A lone tryptophan sits among phenylalanines and lysines in the binding site of the cold shock-like protein CspA from Nitrosomonadales, the target of this antibody Fv. Every structure and outcome here is predicted by computer, and none has been measured.

Target: MTTGTVKWFNDSKGFGFITPDNGSEDLFAHFSAINMNGFKTLTEGQKVTFEVIQGPKGKQASNIRSA

Starting design: VH: QVQLVQSGAEVKKPGSSVKVSCKASGGTLDFTVVGWVRQAPGQGLEWVGSVYPNFGTTNYARKFQGRVTITADKSSNIAYMELTSLRFEDTAVYYCARGDIELIIRRRRKDLDVLVVWGQGTTVTVSS VL: QSALTQPPSASGSPGQSVTISCTGTYNDFGDDGSVSWYQQHAGKVPKLMIFEVNKRLSGVPDRFSGSKSGNTASLTVSGLQAEDEADYYCSSFNEKLKKFVFGGGTKLTVL

In silico complex, binder last:
């Protein structure tokens, strides 16, 4: 489990980026990786927890939840 | 390596409708914008409207609002533009064009929307 | 509805530089400058050359450069070559409205 802050998320495109708190590179975040009820979206500056996985576009966030 | 292949030329009468398809091969329509741009004979480029295939969000030029419907089926990688109540001045080549997901990721810009990959165009002729 | 204003034509001799202007409103260009430039050879589809005011798409020669000052964007083609003869369109993307707009186009002739 890793913590970080949403850098941005584009609702129309269904993806964005998360800046991990540990200082590592920004992670791609797809809307399907958001583990929340309702419309799956993130807001700039939102605090999140997530797991880092290897995806088709390199490392990305998975199981993304509000912190 | 993504290619956009559009449906063939159409000849239509005034008052009718046309639906042009745009199929992506070698890649996806997802994650970025698909735009429709037309060019009347001897004229410049004119944006008609766009769709974001992921959720079907659309934006239309005011001139076409009420006459155009743009859709995308991301499972088949096909976008469509339907224009109704056709007029003689709708005679044009209609292009579909798509953004570039790798460019958006590299630039890390939330709202970077540019038309990078273009279809071959579909000629629509409106004549009586 | 706004349209971007370009000169209808421009010309230069091989090896010279030509600058094509593109004038819009504040609503067209904003602070982020979502200006792009497209090239279209006769009978061909448009091709993106420049985005984000001054960024060249991969494979676009260094002799194509873009800039913006206030509500005027410029495309400069240096070291002009015969294959640069084409129509050039500026475009803006309004990030709030999610709308594109194109300039009227400039026919560049290489003399």
């Amino acid at each position: 489990m890793t913590t970080g802050t949403v850098k941005w998320f584009n609702d129309s495109k269904g993806f964005g980026f998360i800046t991990p708190d540990n200082g590592s590179e920004d992670l791609f975040a797809h809307f399907s990786a958001i583990n929340m009820n309702g419309f799956k979206t993130l807001t700039e500056g939102q605090k999140v927890t997530f797991e880092v996985i290897q995806g088709p576009k390199g490392k990305q966030a998975s199981n993304i939840r509000s912190a | 390596q993504v290619q956009l292949v559009q449906s063939g030329a159409e000849v239509k009468k005034p008052g009718s409708s046309v639906k042009v398809s745009c199929k992506a091969s070698g890649g996806t329509l997802d994650f970025t914008v698909v735009g429709w741009v037309r060019q009347a004979p001897g004229q410049g480029l004119e944006w008609v409207g766009s769709v974001y295939p992921n959720f079907g969000t659309t934006n239309y030029a005011r001139k076409f609002q009420g006459r155009v419907t743009i859709t995308a089926d991301k499972s088949s990688n096909i976008a469509y533009m339907e224009l109704t109540s056709l007029r003689f001045e709708d005679t044009a080549v209609y292009y579909c064009a798509r953004g570039d997901i790798e460019l958006i990721i590299r630039r890390r810009r939330k709202d970077l929307d540019v038309l990078v990959v273009w279809g071959q165009g579909t000629t629509v002729t409106v004549s009586s | 509805q706004s349209a971007l204003t370009q000169p209808p034509s421009a010309s230069g001799s091989p090896g010279q530089s030509v600058t094509i202007s593109c004038t819009g409103t504040y609503n067209d260009f904003g602070d982020d400058g979502s200006v792009s430039w497209y090239q279209q050879h006769a009978g061909k589809v448009p091709k993106l050359m420049i985005f984000e005011v001054n960024k060249r798409l991969s494979g676009v020669p260094d002799r194509f450069s873009g800039s913006k000052s206030g509500n005027t964007a410029s495309l400069t083609v240096s070291g002009l070559q015969a294959e640069d003869e084409a129509d050039y369109y500026c475009s803006s993307f309004n990030e709030k409205l999610k709308k594109f707009v194109f300039g009227g186009g400039t026919k560049l002739t290489v003399l």

Numbering is sequential along each chain. Binder residues carry VH or VL, and unprefixed residues belong to the target. Each variant is made from and compared with the incumbent, the best design so far.

## Variant 1

Problem: What follows from VH F to W at position 55 and K to Y at position 110?

Solution: Predicted affinity decreases, so the starting design stays. In it, VH F55 rests against D11, G14 and target F31, while VH K110 lies on W8. The bulkier replacements may fit poorly, but the variant cannot be placed reliably.

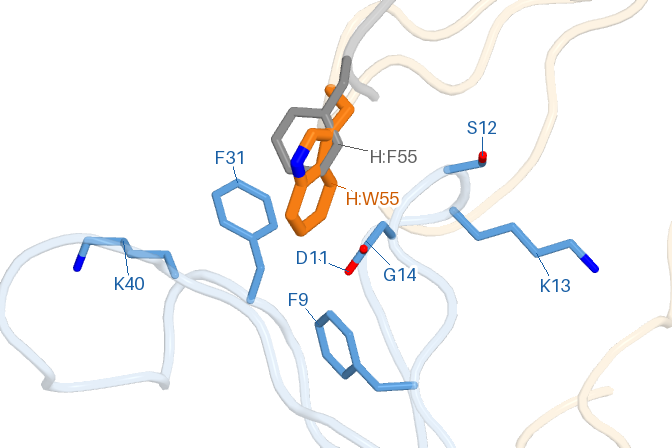
VH F to W at position 55 near target D11, G14 and F31, with the old side chain gray, the new orange and target residues blue. Here and below, any dashes link polar atoms that lie close in one sampled model; the text follows the consensus of the predictions, so the two can differ.

## Variant 2

Problem: How do VH F to L at position 31 and K to M at position 110 fare?

Solution: Computed binding goes down, and neither is kept. The original VH F31 contacts F15 and H30. The new complex is too uncertain to show what either replacement does.

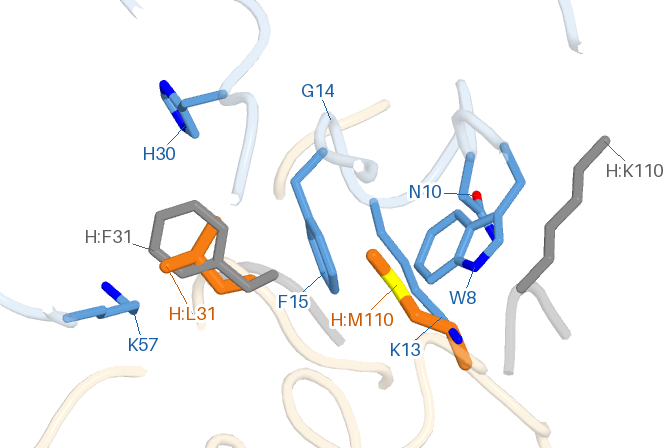
VH F to L at position 31 and K to M at position 110, overlaid on the earlier pose near W8, F15 and H30.

## Variant 3

Problem: What about VH F to N at position 31 and I to Q at position 104?

Solution: Predicted affinity increases greatly, making this the incumbent. VH N31 exchanges packing against F15 and H30 for a hydrogen bond to H30. VH Q104 keeps isoleucine's F15 contact and adds a hydrogen bond to K13, while VH E102 gains a salt bridge to K57. Amides seem to suit these polar neighbours of the aromatic patch, though neither mutation is tested alone.

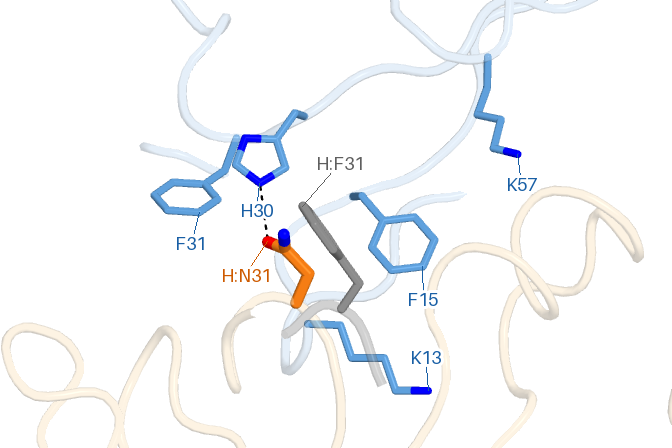
VH F to N at position 31, near F15 and H30.

## Variant 4

Problem: What comes of VH Y to R at position 52 and R to K at position 109?

Solution: This is expected to be a much weaker binder and is dropped. VH Y52 lies against loop residues S12 and K13, whereas VH R109 only grazes W8. Arginine might repel K13, but no dependable structure supports that inference.

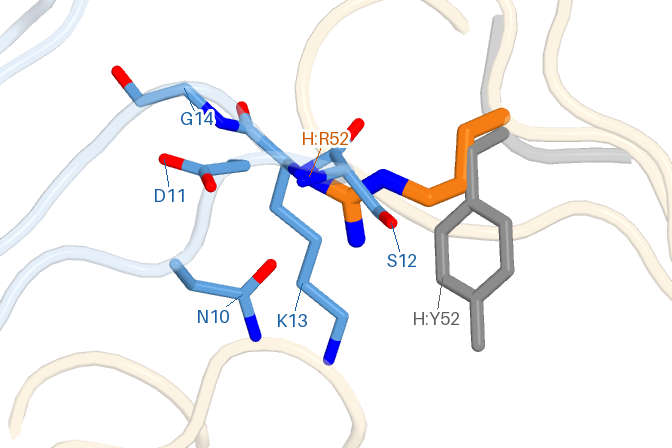
VH Y to R at position 52, overlaid on the earlier pose near S12 and K13.

## Variant 5

Problem: How does binding respond to VH F to R at position 55 and R to Q at position 108?

Solution: Computed binding goes down, and the incumbent stands. VH R55 retains contact with G14 and target F31 and hydrogen-bonds to the backbones of D11 and K40. VH Q108 adds a bond to K7. However, VH I101 leaves F15, VH I105 leaves F28 and VH Q104 loses its K13 bond, which may outweigh the gains.

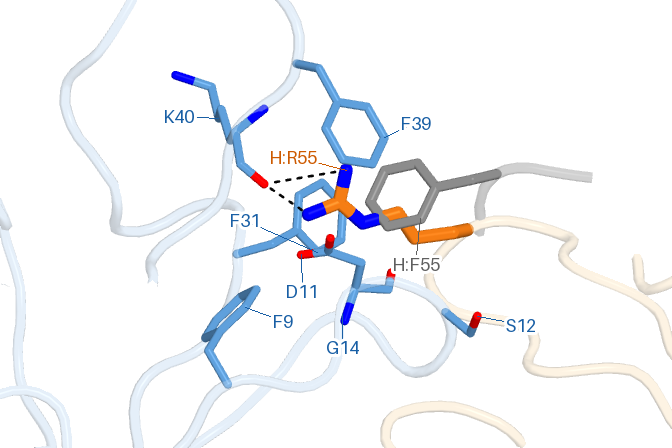
VH F to R at position 55, near target D11, F31 and K40.

## Variant 6

Problem: What happens with VH T to A at position 32 and R to K at position 109?

Solution: Predicted affinity decreases sharply, and both are discarded. Alanine loses threonine's faint contact with K13, and VH K109 brushes W8 as arginine did. The cost may be indirect: VH N31 loses its H30 bond, and VH N54 lets go of the K13 backbone and target F31.

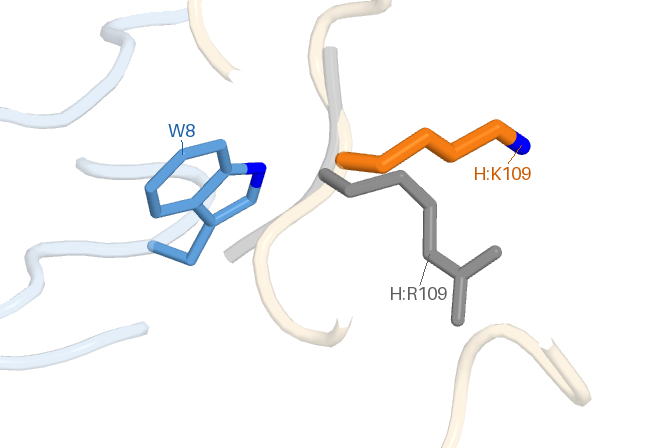
VH R to K at position 109, beside W8.

## Variant 7

Problem: What do VH E to Q at position 102 and R to D at position 109 do?

Solution: Computed binding is about the same, so the incumbent remains. VH Q102 gives up the K57 salt bridge, while VH I101 picks up contact with that lysine. VH D109 stays peripheral despite its reversed charge. Neither original charge appears essential, although opposing effects could cancel.

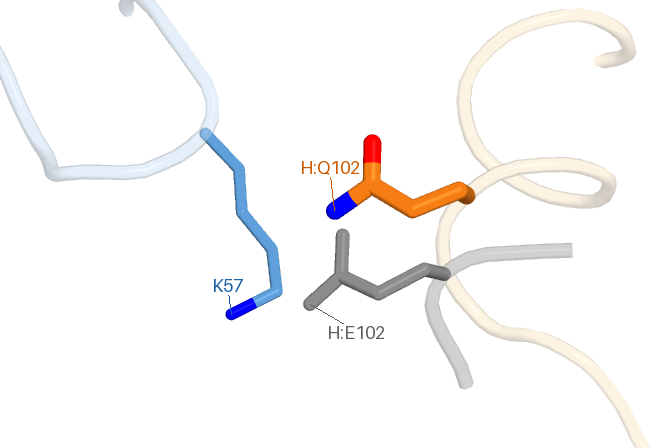
VH E to Q at position 102, beside K57.

## Variant 8

Problem: What follows from VH G to D at position 99 and R to Q at position 108?

Solution: The variant is expected to be a stronger binder and becomes the incumbent. Where glycine had no stable contact, VH D99 forms a salt bridge with K13, joining VH D113 around that positive charge. VH Q108 hydrogen-bonds to K7 and W8 and lies against the tryptophan, whereas arginine bonded to W8 through its backbone. Either mutation could contribute.

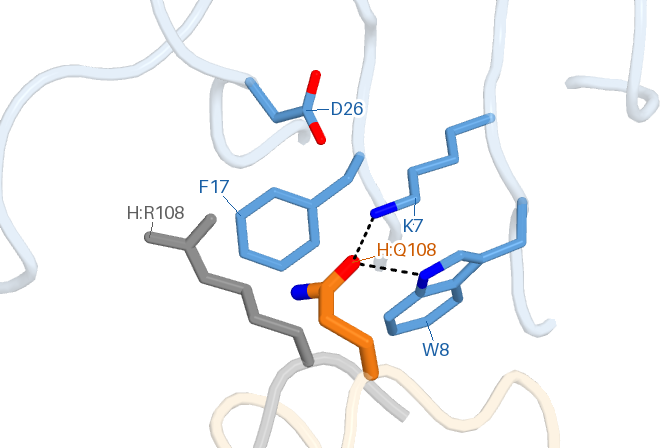
VH R to Q at position 108, near K7, W8 and F17.

## Variant 9

Problem: How do VH D to G at position 99 and L to W at position 112 fare?

Solution: Computed binding goes down steeply, so neither carries forward. Glycine removes a K13 salt bridge, while VH W112 keeps leucine's backbone bond to K13. This suggests that the aspartate matters, though tryptophan's bulk and lost contacts with W8, N10 and target F31 may also count.

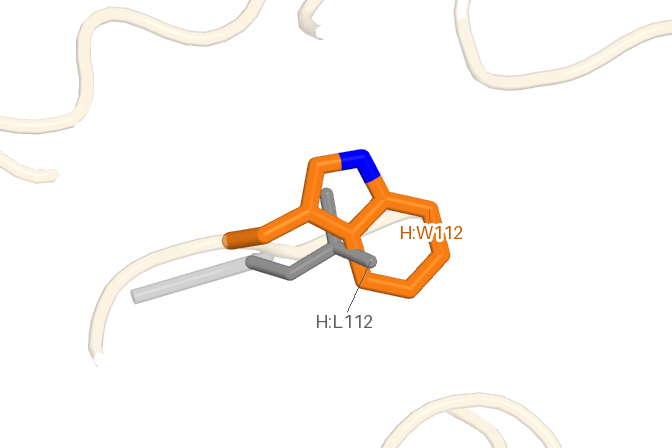
VH L to W at position 112, with no target residue close enough to draw.

## Variant 10

Problem: What about VH Y to D at position 52 and D to S at position 113?

Solution: Predicted affinity decreases greatly, leaving the incumbent in place. The mutations remove both a ring that lies against K13 and a carboxylate that pairs with it. The new aspartate apparently cannot compensate, although the variant's binding geometry is unresolved.

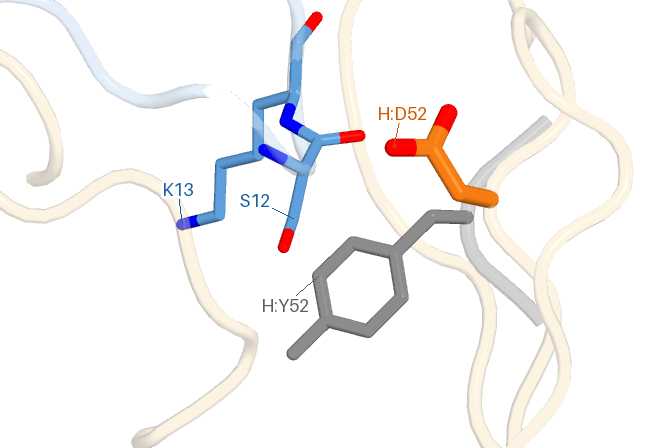
VH Y to D at position 52, overlaid on the earlier pose near S12 and K13.

## Variant 11

Problem: What comes of VH Y to Q at position 52 and E to Q at position 102?

Solution: A much weaker binder is expected, and it is set aside. No trustworthy arrangement emerges. Because losing the K57 salt bridge of VH E102 is tolerated in variant 7, the likelier cause is removing tyrosine from S12 and K13.

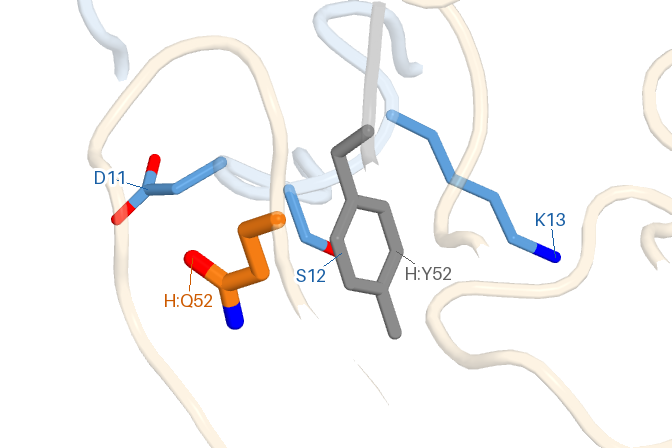
VH Y to Q at position 52, near D11, S12 and K13.

## Variant 12

Problem: What happens with VH D to G at position 30 and F to I at position 55?

Solution: Computed binding goes down, and the incumbent holds. VH G30 skims K13, where aspartate had no lasting contact. VH I55 keeps S12 but loses G14 and target F31, suggesting that a branched side chain cannot span the surface a ring covers.

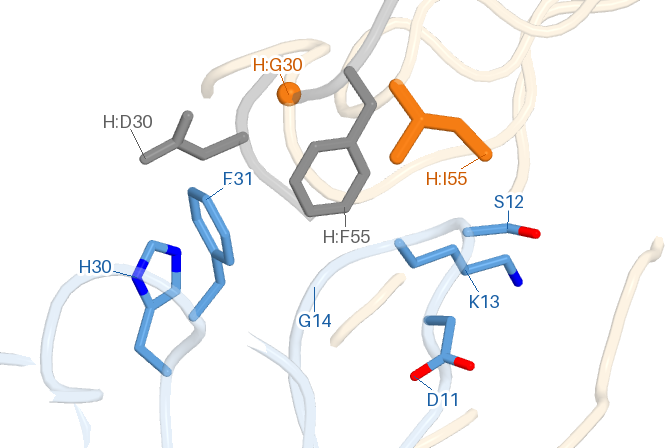
VH D to G at position 30 and F to I at position 55, near target S12, K13, G14 and F31.

## Variant 13

Problem: What do VH T to V at position 32 and I to F at position 101 do?

Solution: Predicted affinity is essentially unchanged, and neither is adopted. VH V32 grazes K13 just as threonine did. VH F101 adds F28 to the existing F15 contact, but VH Q108 loses its hold on W8 and VH L112 its backbone bond to K13, perhaps offsetting the gain.

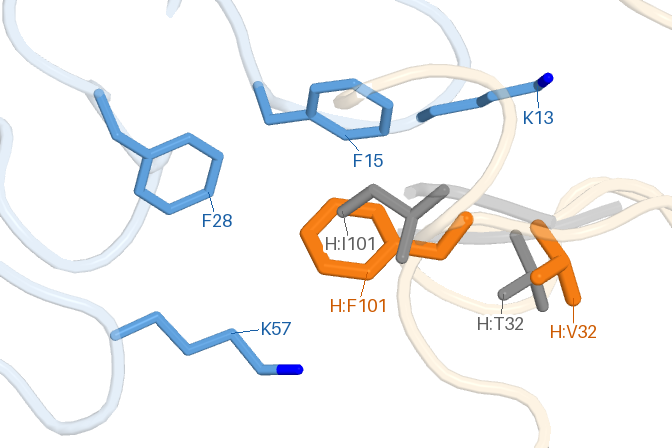
VH T to V at position 32 and I to F at position 101, near K13, F15 and F28.

## Variant 14

Problem: How does binding respond to VH I to M at position 101 and R to K at position 109?

Solution: Computed binding goes up, and both mutations join the incumbent. VH M101 keeps isoleucine's F15 contact and also reaches F28 and K57, plausibly because its long, flexible side chain adapts to them. VH K109 still only brushes W8. The contacts point to methionine, but its effect is not isolated.

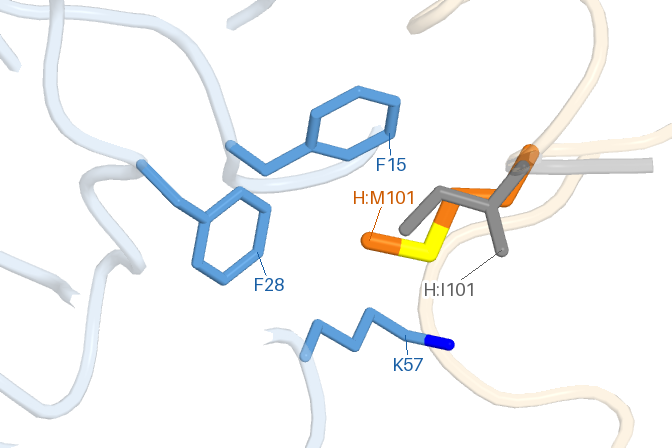
VH I to M at position 101, near F15, F28 and K57.

## Variant 15

Problem: What follows from VH F to S at position 55 and I to T at position 105?

Solution: Predicted affinity decreases sharply, and both are dropped. VH S55 hydrogen-bonds to S12 but gives up G14 and target F31. VH T105 scarcely reaches F17 and F28, which isoleucine covered. Small polar groups probably leave these aromatic surfaces exposed, and the VH D99 salt bridge disappears too.

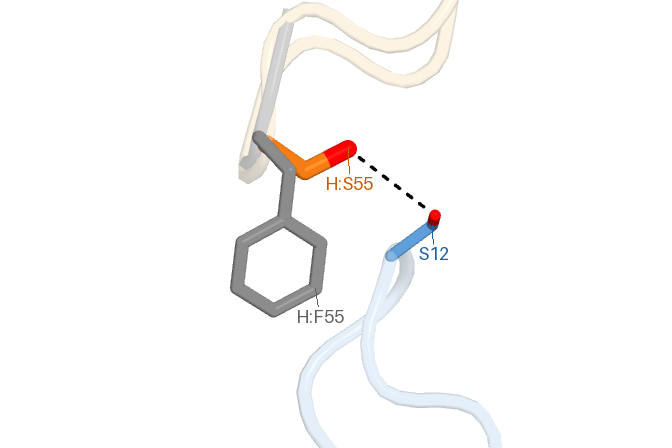
VH F to S at position 55 beside S12, with the old binder overlaid on the new pose.

## Variant 16

Problem: How do VH Y to L at position 52 and Q to T at position 104 fare?

Solution: This is expected to be a far weaker binder, so the incumbent stays. Both replacements keep their predecessors' partners, so their own contacts do not explain the result. Elsewhere, VH Q108, VH K110 and VH D111 lose interactions with W8, F9 and N10 respectively, hinting that CDR-H3 shifts.

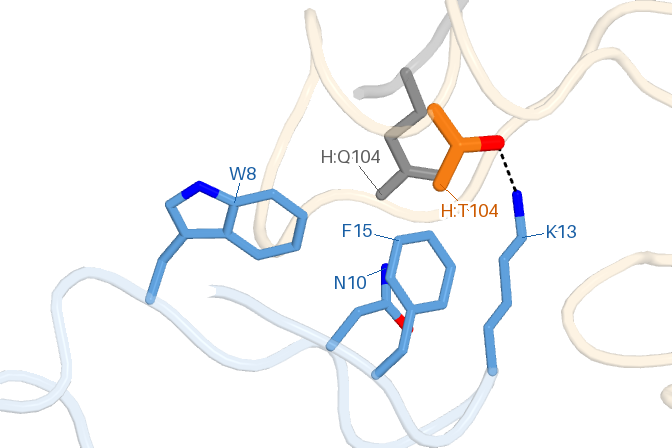
VH Q to T at position 104, near K13 and F15.

## Variant 17

Problem: What about VH Y to K at position 52 and VL K to R at position 98?

Solution: Computed binding goes down greatly, and neither is kept. VH K52 retains contact with S12 and K13 and adds a hydrogen bond to S12, but its positive charge may be unwelcome beside K13. VL R98 loses only a marginal S12 contact.

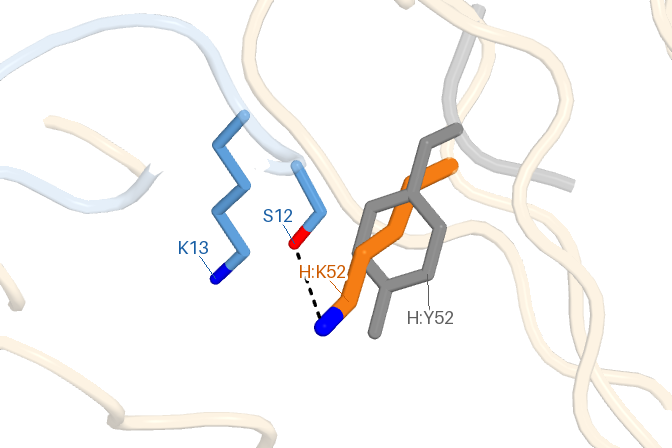
VH Y to K at position 52, near S12 and K13.

## The resulting design

Variant 14 is the best overall, combining the mutations of variants 3, 8 and 14. Its interface is confidently modelled, and its predicted affinity is far above the starting design's.

Final design: VH: QVQLVQSGAEVKKPGSSVKVSCKASGGTLDNTVVGWVRQAPGQGLEWVGSVYPNFGTTNYARKFQGRVTITADKSSNIAYMELTSLRFEDTAVYYCARDDMELQIRRQKKDLDVLVVWGQGTTVTVSS VL: QSALTQPPSASGSPGQSVTISCTGTYNDFGDDGSVSWYQQHAGKVPKLMIFEVNKRLSGVPDRFSGSKSGNTASLTVSGLQAEDEADYYCSSFNEKLKKFVFGGGTKLTVL

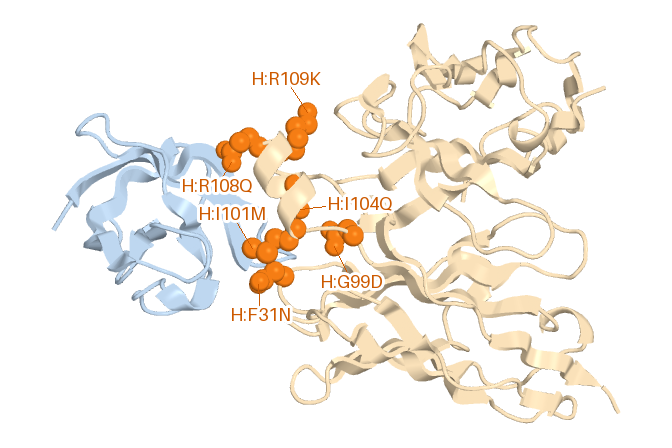
The final complex, with the target pale blue, the binder pale orange and side chains that differ from the start as orange spheres.

## What CspA wants

The predictions favor surrounding K13 with carboxylates from VH D99 and VH D113, an amide from VH Q104 and the ring of VH Y52. The target's phenylalanines suit hydrophobic cover: VH M101 over F15 and F28, VH I105 over F17 and F28, and VH F55 against target F31. Neutral hydrogen-bonding groups fit alongside, with VH N31 at H30 and VH Q108 at K7 and W8.

Since the mutations come in pairs, individual preferences remain inferences. Even so, every variant replacing VH Y52 or VH F55 lowers computed binding. The predictions favor keeping both rings, and avoiding the removal of acidic partners for K13 or a small polar residue in place of VH I105.